# Reshaping an antibody against heat shock protein HslJ

A phenylalanine on a strand of HslJ, a heat shock protein from Aquimarina, offered a broad, nonpolar ring around which one loop of an antibody Fv gathered. All structures and binding effects described here were predicted by computation, and none was measured.

Target sequence: MKYAGLFLISLLLFGNCNTMNAVNSNDTETVVQSKPKGTYLVTSLYGVDVSKHKLTLIFNPTKKTISGFAGCNSYSCEYNIEENSLTTGFPIGTKIYCEETSNIEKDFFKIFSEEKNQKLEGNILYLTNQNNQKILIAEKTS

Starting antibody: VH: EVQLQQSGAELVRPGALVKLSCKASGFDFADLEFHWVKQRPEQGLEWIGWIYPFAGKEIYDPRFRGKASITADTSSNTAYLQLSSLTSEDAAVYYCATGEAPLLWAMEYWGQGTTLTVSA VL: DIQMTQSPSSLFASLGGKVTITCKASQDIEKLLAWFQHKPGKGPRLLIHYASNLQPGIPSRFSGSGSGRDYSFSISNLEPEDIATYYCLQIYNYRTFGGGTKLEIK

Backbone model:
């Protein structure tokens, strides 16, 4: 059988492509990390489903700003990503009171004062605290 | 680039209702917010309110609650301002405004205004 | 309600000169203030956001400053196209324009 005979040829012809692909991917992928760009809809905030409130994070990597809608008010915040660490300055924003969303908005802005890491898996953004607990989950909008 | 086309001038009677439109092009409508602004010559500019269609959220200056209603139609990319129980104080030029992200400063693009005249 | 007091209500200035317009808020607005130019027959034009940040494409002869309740806007090297009415706008709580300043150049 050619595959049985190529057991030795796969050592020469890379019939073990899976093995060699694994070796090659380690060196390249450790240098490049995905960073968020564009609009993300927050789906979970401190473990609570908040999708109905339409909270957004809009990443602008050129201006190094996160902006969006916080449930009642609009906001903008400077940020930096170094490796996986996401650091944010104090958000600026409008100060209108909306009773319906005031607690959600308070929790949303609390994210910006916490130490956190970002992880981008496809279209899903995760923010995690130092105990690797997910404090925010968001989905890229189209 | 965002462009705003406002509806034409209106001549209405006191007590009537009018609906002004602002059609936006060159953007994703869900990512924009719309503002309405009133201008009377001796009164300067007055902010009426705001709508964020993506979230279904609208906020009005307290002075315009009961007078103004702001809506949006994502299928036609159009924001609307409805004014009820019209008086001579409602005669003005009305502007719509919108902007790109960040949403906080979203009054970068303006329509040319719609003149509303209220006469007996 | 936040009141915005804009001064002066009108100005006359010479070409190449400098003018300064002020806005005073009835409370601290944390630099949540913009400046607009408005010419007849056109919609307003956003010049400055966050008290001092020039919008893209706005000449550097336009400037803004201030904090707390007190804000200033200046135009240097005045040009004929600067003839307009200028407004501040606070966005801290709802949005309130100042009364406007009509600039004429001779």
């Amino acid at each position: 059988m050619k595959y049985a005979g190529l057991f030795l040829i796969s050592l020469l012809l890379f019939g073990n492509c899976n093995t060699m692909n694994a070796v090659n991917s380690n060196d390249t992928e450790t240098v490049v990390q995905s960073k968020p760009k564009g609009t993300y809809l927050v789906t979970s905030l401190y473990g609570v489903d908040v999708s109905k409130h339409k909270l957004t994070l809009i990443f602008n990597p050129t201006k190094k700003t996160i902006s969006g809608f916080a449930g009642c008010n609009s906001y903008s915040c400077e940020y930096n990503i170094e490796e996986n660490s996401l650091t944010t300055g104090f958000p600026i924003g409008t100060k209108i009171y909306c009773e319906e969303t005031s607690n959600i908005e308070k929790d949303f802005f609390k994210i910006f004062s916490e130490e956190k890491n970002q992880k981008l898996e496809g279209n899903i953004l995760y923010l995690t605290n130092q105990n690797n607990q997910k404090i925010l989950i968001a989905e890229k909008t189209s | 680039e965002v462009q705003l086309q406002q509806s034409g001038a209106e001549l209405v009677r006191p007590g009537a209702l009018v609906k002004l439109s602002c059609k936006a092009s060159g953007f994703d409508f869900a990512d924009l917010e719309f503002h309405w602004v009133k201008q009377r010559p001796e009164q300067g500019l007055e902010w009426i309110g705001w709508i964020y269609p993506f979230a279904g959220k609208e906020i009005y200056d307290p002075r315009f609650r009961g007078k103004a209603s702001i809506t949006a139609d994502t299928s036609s990319n159009t924001a609307y301002l409805q004014l009820s129980s019209l008086t001579s104080e409602d005669a003005a030029v009305y502007y719509c405004a919108t902007g790109e992200a960040p949403l906080l400063w979203a009054m970068e693009y303006w329509g040319q205004g719609t003149t509303l005249t209220v006469s007996a | 309600d936040i009141q915005m007091t804009q001064s002066p209500s009108s100005l006359f200035a010479s070409l190449g000169g400098k003018v300064t317009i002020t806005c005073k808020a009835s409370q601290d607005i944390e630099k949540l203030l913009a400046w607009f130019q408005h010419k007849p027959g056109k919609g307003p034009r956003l010049l400055i956001h966050y008290a001092s940040n020039l919008q893209p494409g706005i000449p550097s002869r336009f400037s803004g400053s201030g904090s707390g309740r007190d804000y200033s806007f200046s135009i240097s090297n005045l040009e004929p196209e600067d003839i307009a009415t200028y407004y501040c706008l606070q966005i801290y709580n709802y949005r309130t324009f100042g009364g406007g300043t009509k600039l004429e150049i001779k």

Residues are numbered sequentially along each chain, and antibody residues are labelled heavy or light. In CDR-H2, heavy W50, Y52, A55 and K57 surrounded that phenylalanine, target F69. CDR-H3 lay against target G68, S74, I92 and G93, while the light chain met the loop region from target I92 to I96. The starting antibody served as the first working design.

## Heavy L103F and L104V, light Y92A and Y94K

Predicted affinity fell sharply with these four substitutions. In CDR-H3, heavy F103 met target S76 instead of G68, and the shorter heavy V104 lost target I92 and G93, only grazing S74. In CDR-L3, light A92 kept its backbone hydrogen bond to target K95, which needs no side chain, but lost the packing there. Light K94 hardly reached target I96. These losses probably outweighed the contacts gained elsewhere.

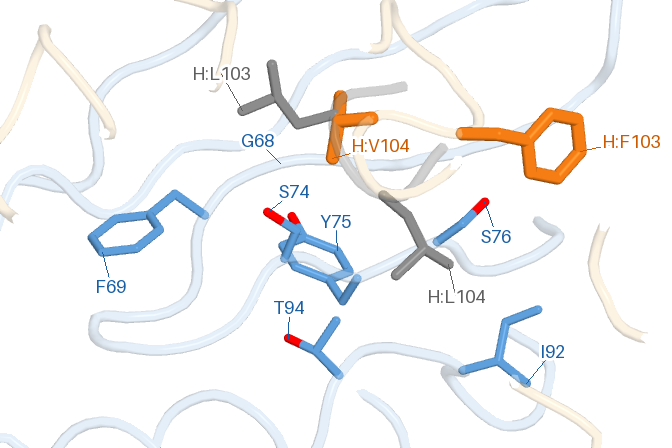
Heavy L104V and L103F near target G68, S74, S76 and I92, with old side chains gray, new ones orange and target residues blue. In every panel, a dashed line is a polar contact in that particular model; the text follows the consensus of the predictions, so the two can differ.

## Heavy A55D, I59M, A101Y and L104F

This mutant was expected to be a much weaker binder, and it had no reliable pose. Heavy A55 had touched target K54 and F69, and heavy I59 had met target I96. A charge beside the phenylalanine or crowding in CDR-H3 could have been responsible.

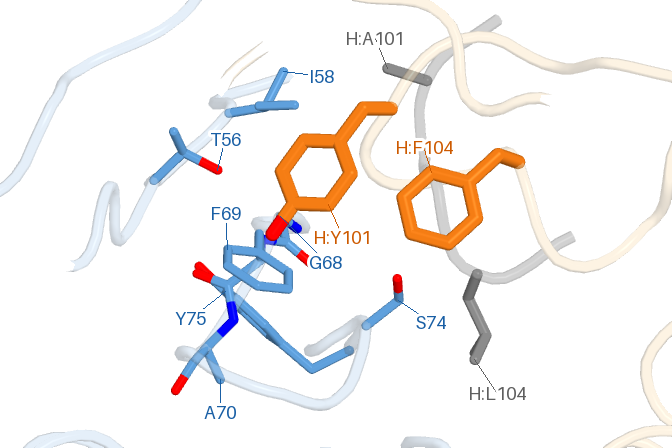
Heavy L104F and A101Y, overlaid on the earlier pose near target I58, F69 and S74.

## Heavy F54V, A55L and K57R, light Y94A

Computed binding went down steeply for this combination, which could not be placed with confidence. It altered three CDR-H2 residues that together had covered target L41, K54 and F69, and removed a ring from target I96. No single substitution could be blamed.

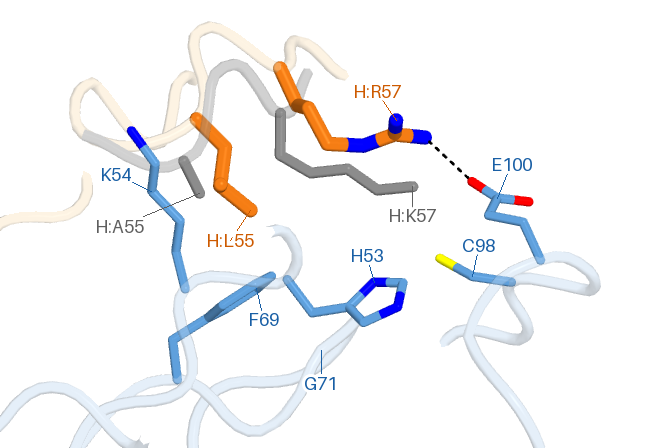
Heavy A55L and K57R beside target K54, F69 and C98.

## Heavy Y52W, A101M and L103N, light N93S

These substitutions were predicted to destabilize the complex. Heavy W52 still rested on target F69, and light S93 remained marginal. The polar heavy N103 let go of target G68, however, and heavy F54 lost target L41. Heavy M101 only brushed target I58 and S74, apparently too little to compensate.

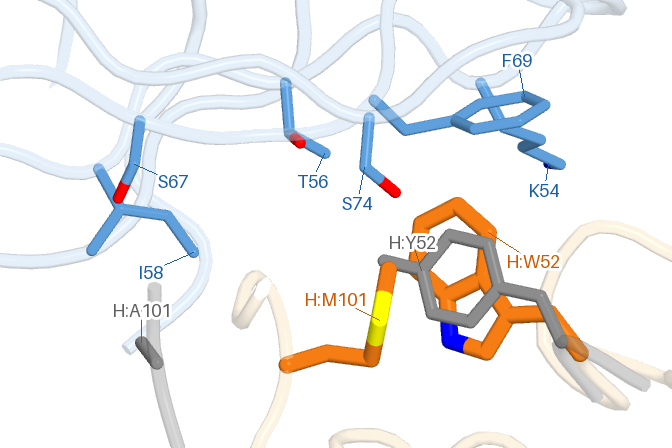
Heavy Y52W and A101M near target I58, F69 and S74.

## Heavy Y52D, L103Q and L104F, light Y50D

This set was predicted to be severely damaging, and no dependable pose emerged. Aspartates replaced tyrosines that had lain against target F69 and I92. Carboxylates are costly to bury against nonpolar groups, which may have contributed alongside the CDR-H3 changes.

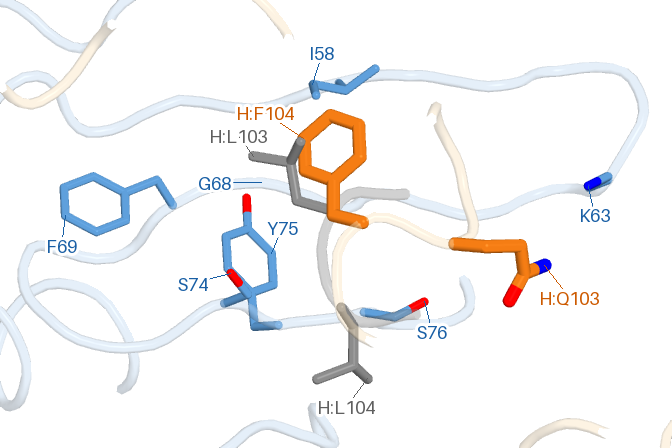
Heavy L104F and L103Q, overlaid on the earlier pose near target G68, S74 and Y75.

## Heavy D28S

Predicted affinity rose with heavy D28S, which was carried forward. Neither residue at this CDR-H1 position made steady contact with the target, so the contacts did not explain the gain.

In the new working design, heavy P102 lay against target I58, G68 and F69 and made a backbone hydrogen bond to S74. Heavy K57 touched target F69, C72 and C98.

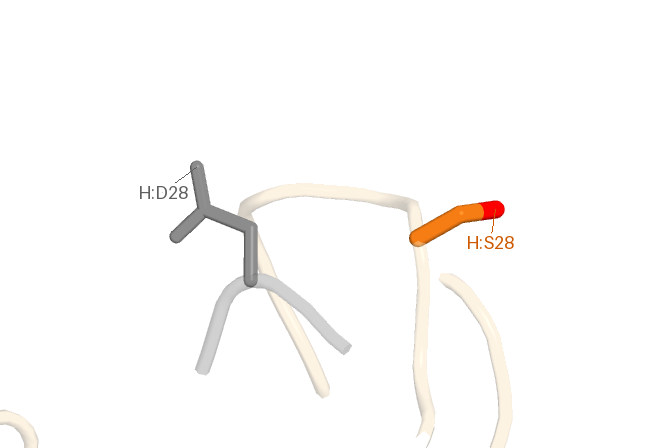
Heavy D28S, with the old antibody overlaid on the new pose and no target residue close enough to draw.

## Heavy F54L

The heavy F54L mutant was expected to be a weaker binder. Leucine kept target L41 but traded target K54 for T141, while heavy K57 and P102 each lost some packing. A flat ring may have bridged target L41 and K54 better than a branched side chain in this setting.

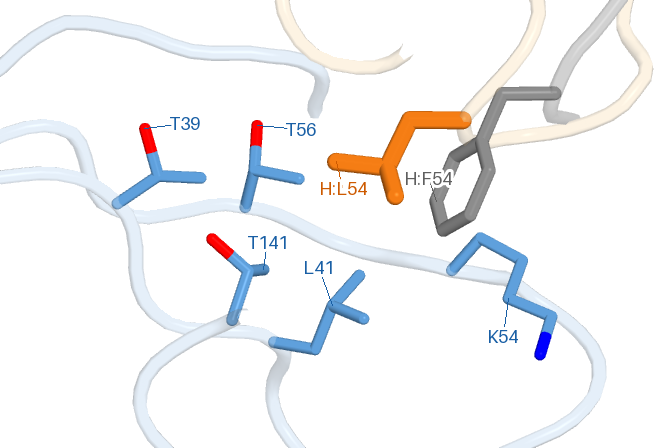
Heavy F54L among target L41, K54 and T141.

## Heavy G99S

Heavy G99S was predicted to destabilize the complex greatly. Neither residue made steady target contact, yet heavy P102 lost target F69 and its hydrogen bond to S74. Glycine allows backbone shapes that other residues resist, so serine may have distorted CDR-H3.

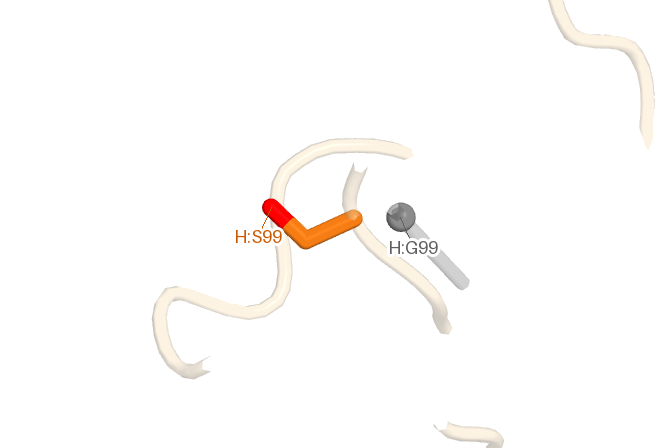
Heavy G99S, with the old antibody overlaid on the new pose and no target residue in range.

## Heavy L104M

Computed binding went far down with heavy L104M. Leucine had spanned target S74, Y75, I92 and G93, whereas methionine met target G68 in a shifted pose. Both are hydrophobic, which suggested that leucine's shape mattered here.

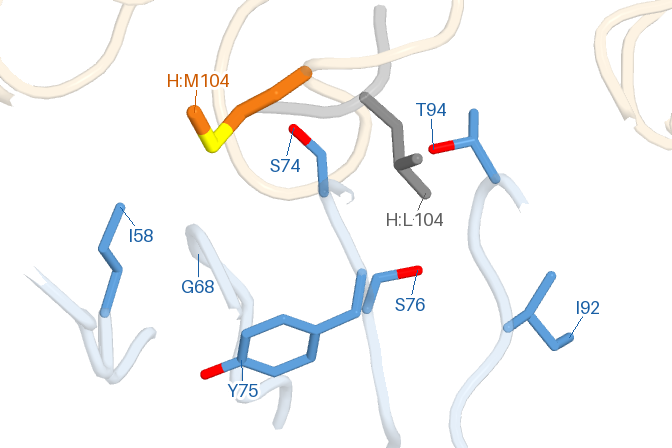
Heavy L104M near target G68, S74, Y75 and I92.

## Heavy A30T, Y52F, F54L and P102E

This combination was predicted to be tolerated, with no clear gain, and was not adopted. Heavy F52 kept target F69, and heavy T30 stayed off the interface. Heavy L54 made only glancing contacts, and heavy E102 gave up proline's contacts to skim target T65, S67 and S76. The contacts did not explain why these losses cost so little, especially as heavy F54L alone had been unfavorable.

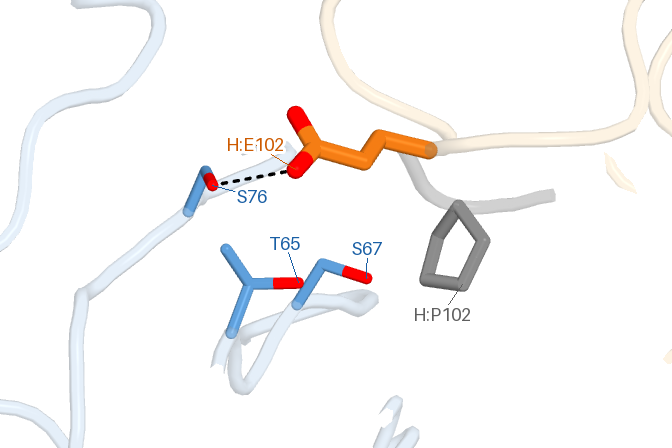
Heavy P102E near target T65, S67 and S76, with the old antibody overlaid on the new pose.

## Heavy K57F

Predicted affinity stayed about level with heavy K57F, and the working design kept lysine. The ring retained target F69 and C72, though not C98, suggesting that the positive charge was dispensable. Heavy P102 again lost target F69 and its bond to S74, so those losses alone were unlikely to explain the heavy G99S result.

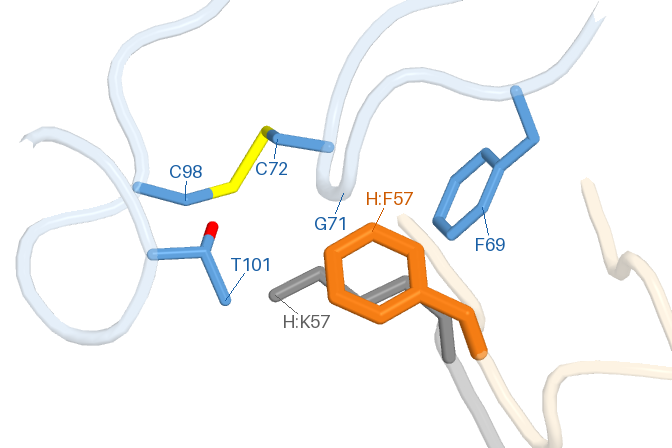
Heavy K57F beside target F69, C72 and C98.

## Heavy Y52V, K57L, P102R and L104Y

A far weaker binder was expected from these substitutions, and its pose was uncertain. They removed a ring from target F69 and put bulkier side chains where CDR-H3 had fitted against target I58, G68 and S74. Either change could have spoiled the fit.

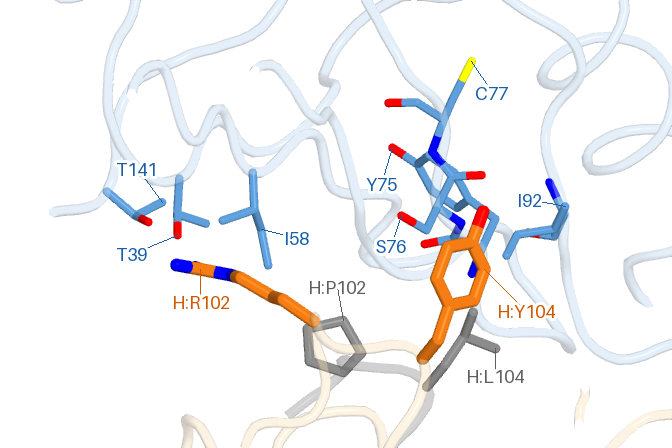
Heavy L104Y and P102R, overlaid on the earlier pose near target I58, Y75 and I92.

## Heavy I59N

Heavy I59N was predicted to be highly damaging. Isoleucine had made a hydrophobic contact with target I96, which the polar asparagine scarcely reached. Heavy K57 and P102 also lost packing, and new hydrogen bonds to target T39 and K63 apparently could not make up the difference.

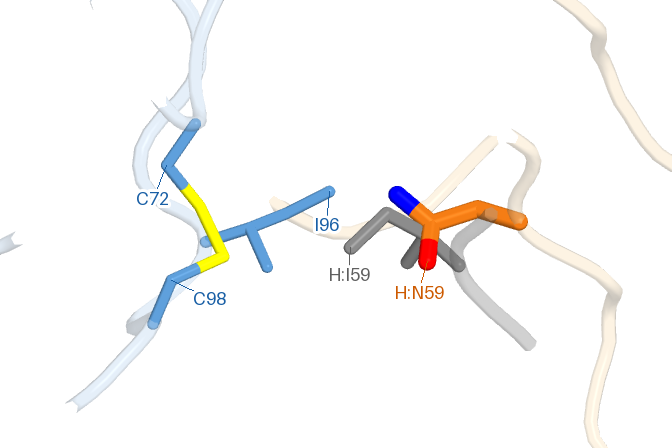
Heavy I59N near target C72, I96 and C98.

## Heavy A101V

With heavy A101V, computed binding went down. Neither side chain engaged the target steadily, but the pose moved, parting heavy K57 from target C98 and heavy P102 from target G68 and F69. The effect was probably indirect, through the shape of CDR-H3.

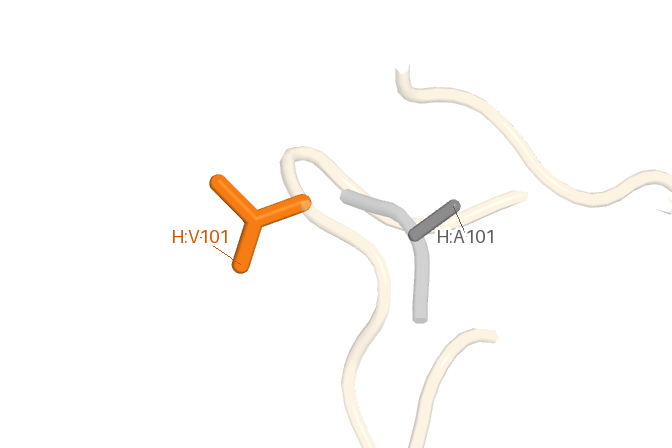
Heavy A101V, with the old antibody overlaid on the new pose and no target residue near enough to show.

## Heavy Y52Q

Predicted affinity fell with heavy Y52Q. Glutamine still touched target F69, but the antibody shifted, and heavy P102 left target I58, G68 and F69 for T65. An aromatic ring may have seated the loop more firmly than a flexible amide did.

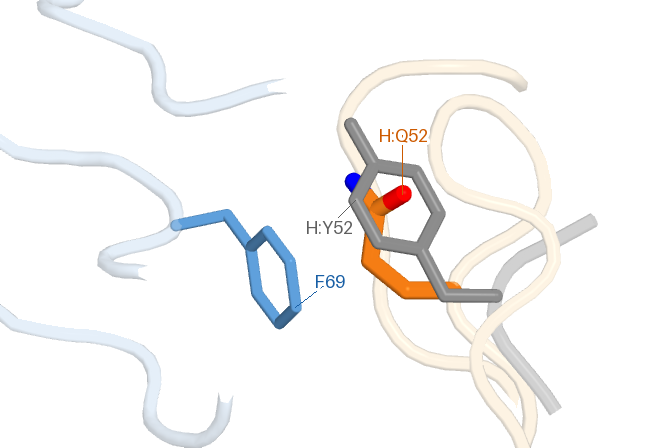
Heavy Y52Q beside target F69.

## Heavy A55W and A101M, light L32N and Y94F

This set was predicted to destabilize the complex severely, leaving no trustworthy pose. Tryptophan may have been too large for the space heavy A55 occupied beside target K54 and F69. The other substitutions, including the one at light L32 near target G93 and T94, could also have contributed.

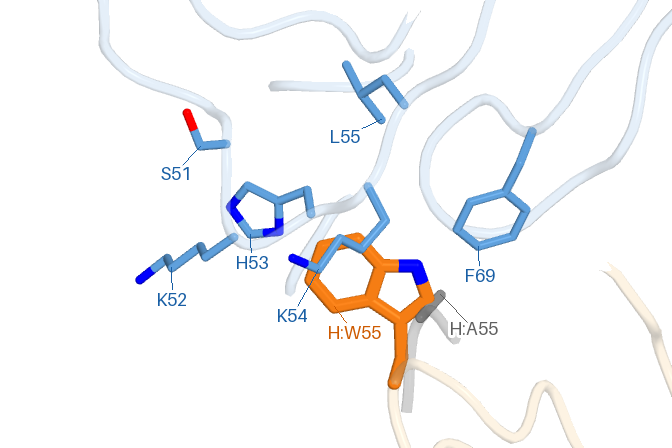
Heavy A55W, overlaid on the earlier pose near target H53, K54 and F69.

## Heavy A30K, D31L and A101P, light Y94L

Together these substitutions were predicted to be advantageous, and the mutant became the working design. Heavy L31 settled against target T39 and heavy P101 against target I58, where their predecessors had made no steady contact. Heavy K30 stayed clear of the target, and light L94 only grazed target I96.

The pose shifted, adding hydrogen bonds from heavy E33 to target S74 and from heavy Y52 to the backbone of target K54, while heavy A55 and K57 left target F69. The new nonpolar contacts and a stiffer CDR-H3 may have helped, but none of the four substitutions was tested alone.

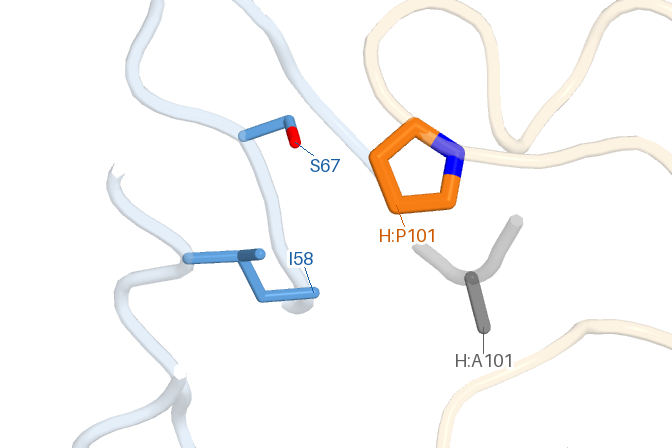
Heavy A101P near target I58 and S67, with the old antibody overlaid on the new pose.

## The final design and what the predictions favored

The best design combined heavy D28S, A30K, D31L and A101P with light Y94L. It had a confidently modelled interface and was expected to be a stronger binder than the starting antibody.

Final antibody: VH: EVQLQQSGAELVRPGALVKLSCKASGFSFKLLEFHWVKQRPEQGLEWIGWIYPFAGKEIYDPRFRGKASITADTSSNTAYLQLSSLTSEDAAVYYCATGEPPLLWAMEYWGQGTTLTVSA VL: DIQMTQSPSSLFASLGGKVTITCKASQDIEKLLAWFQHKPGKGPRLLIHYASNLQPGIPSRFSGSGSGRDYSFSISNLEPEDIATYYCLQIYNLRTFGGGTKLEIK

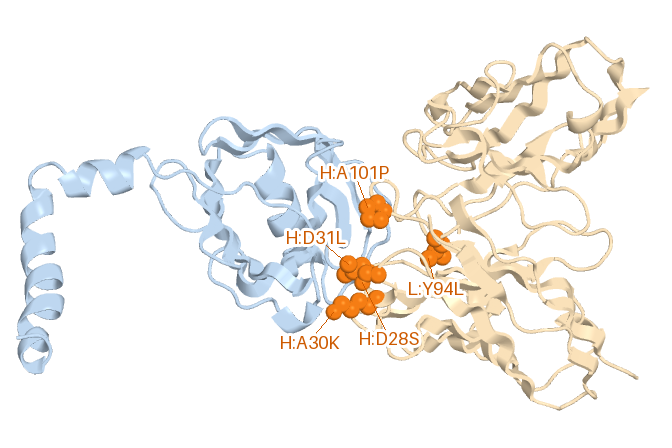
The final complex, with the target pale blue, the antibody pale orange and the substituted side chains as orange spheres.

In CDR-H2, the predictions favored an aromatic ring at heavy 52 against target F69, phenylalanine at heavy 54 across target L41, K54 and T56, and isoleucine at heavy 59 against target I96. Heavy 57 accepted either lysine or phenylalanine. In CDR-H3, they favored glycine at heavy 99 and leucine at heavy 104, which ended against target S67, G68 and S74. Nonpolar heavy L31 and P101 were supported only as part of a combination.

Other contacts were present but never tested individually. Heavy W105 covered target S74 to S76 and I92 to T94. Light L32, Y50, I91 and Y92 lined target I92 to K95, with a backbone hydrogen bond from light Y92.

The predictions argued against amide side chains at heavy 52 and 59 and, less conclusively, against large or charged residues at heavy 55. They also called for care with modest CDR-H3 substitutions, which lowered computed binding even at positions that made no steady contact with the target.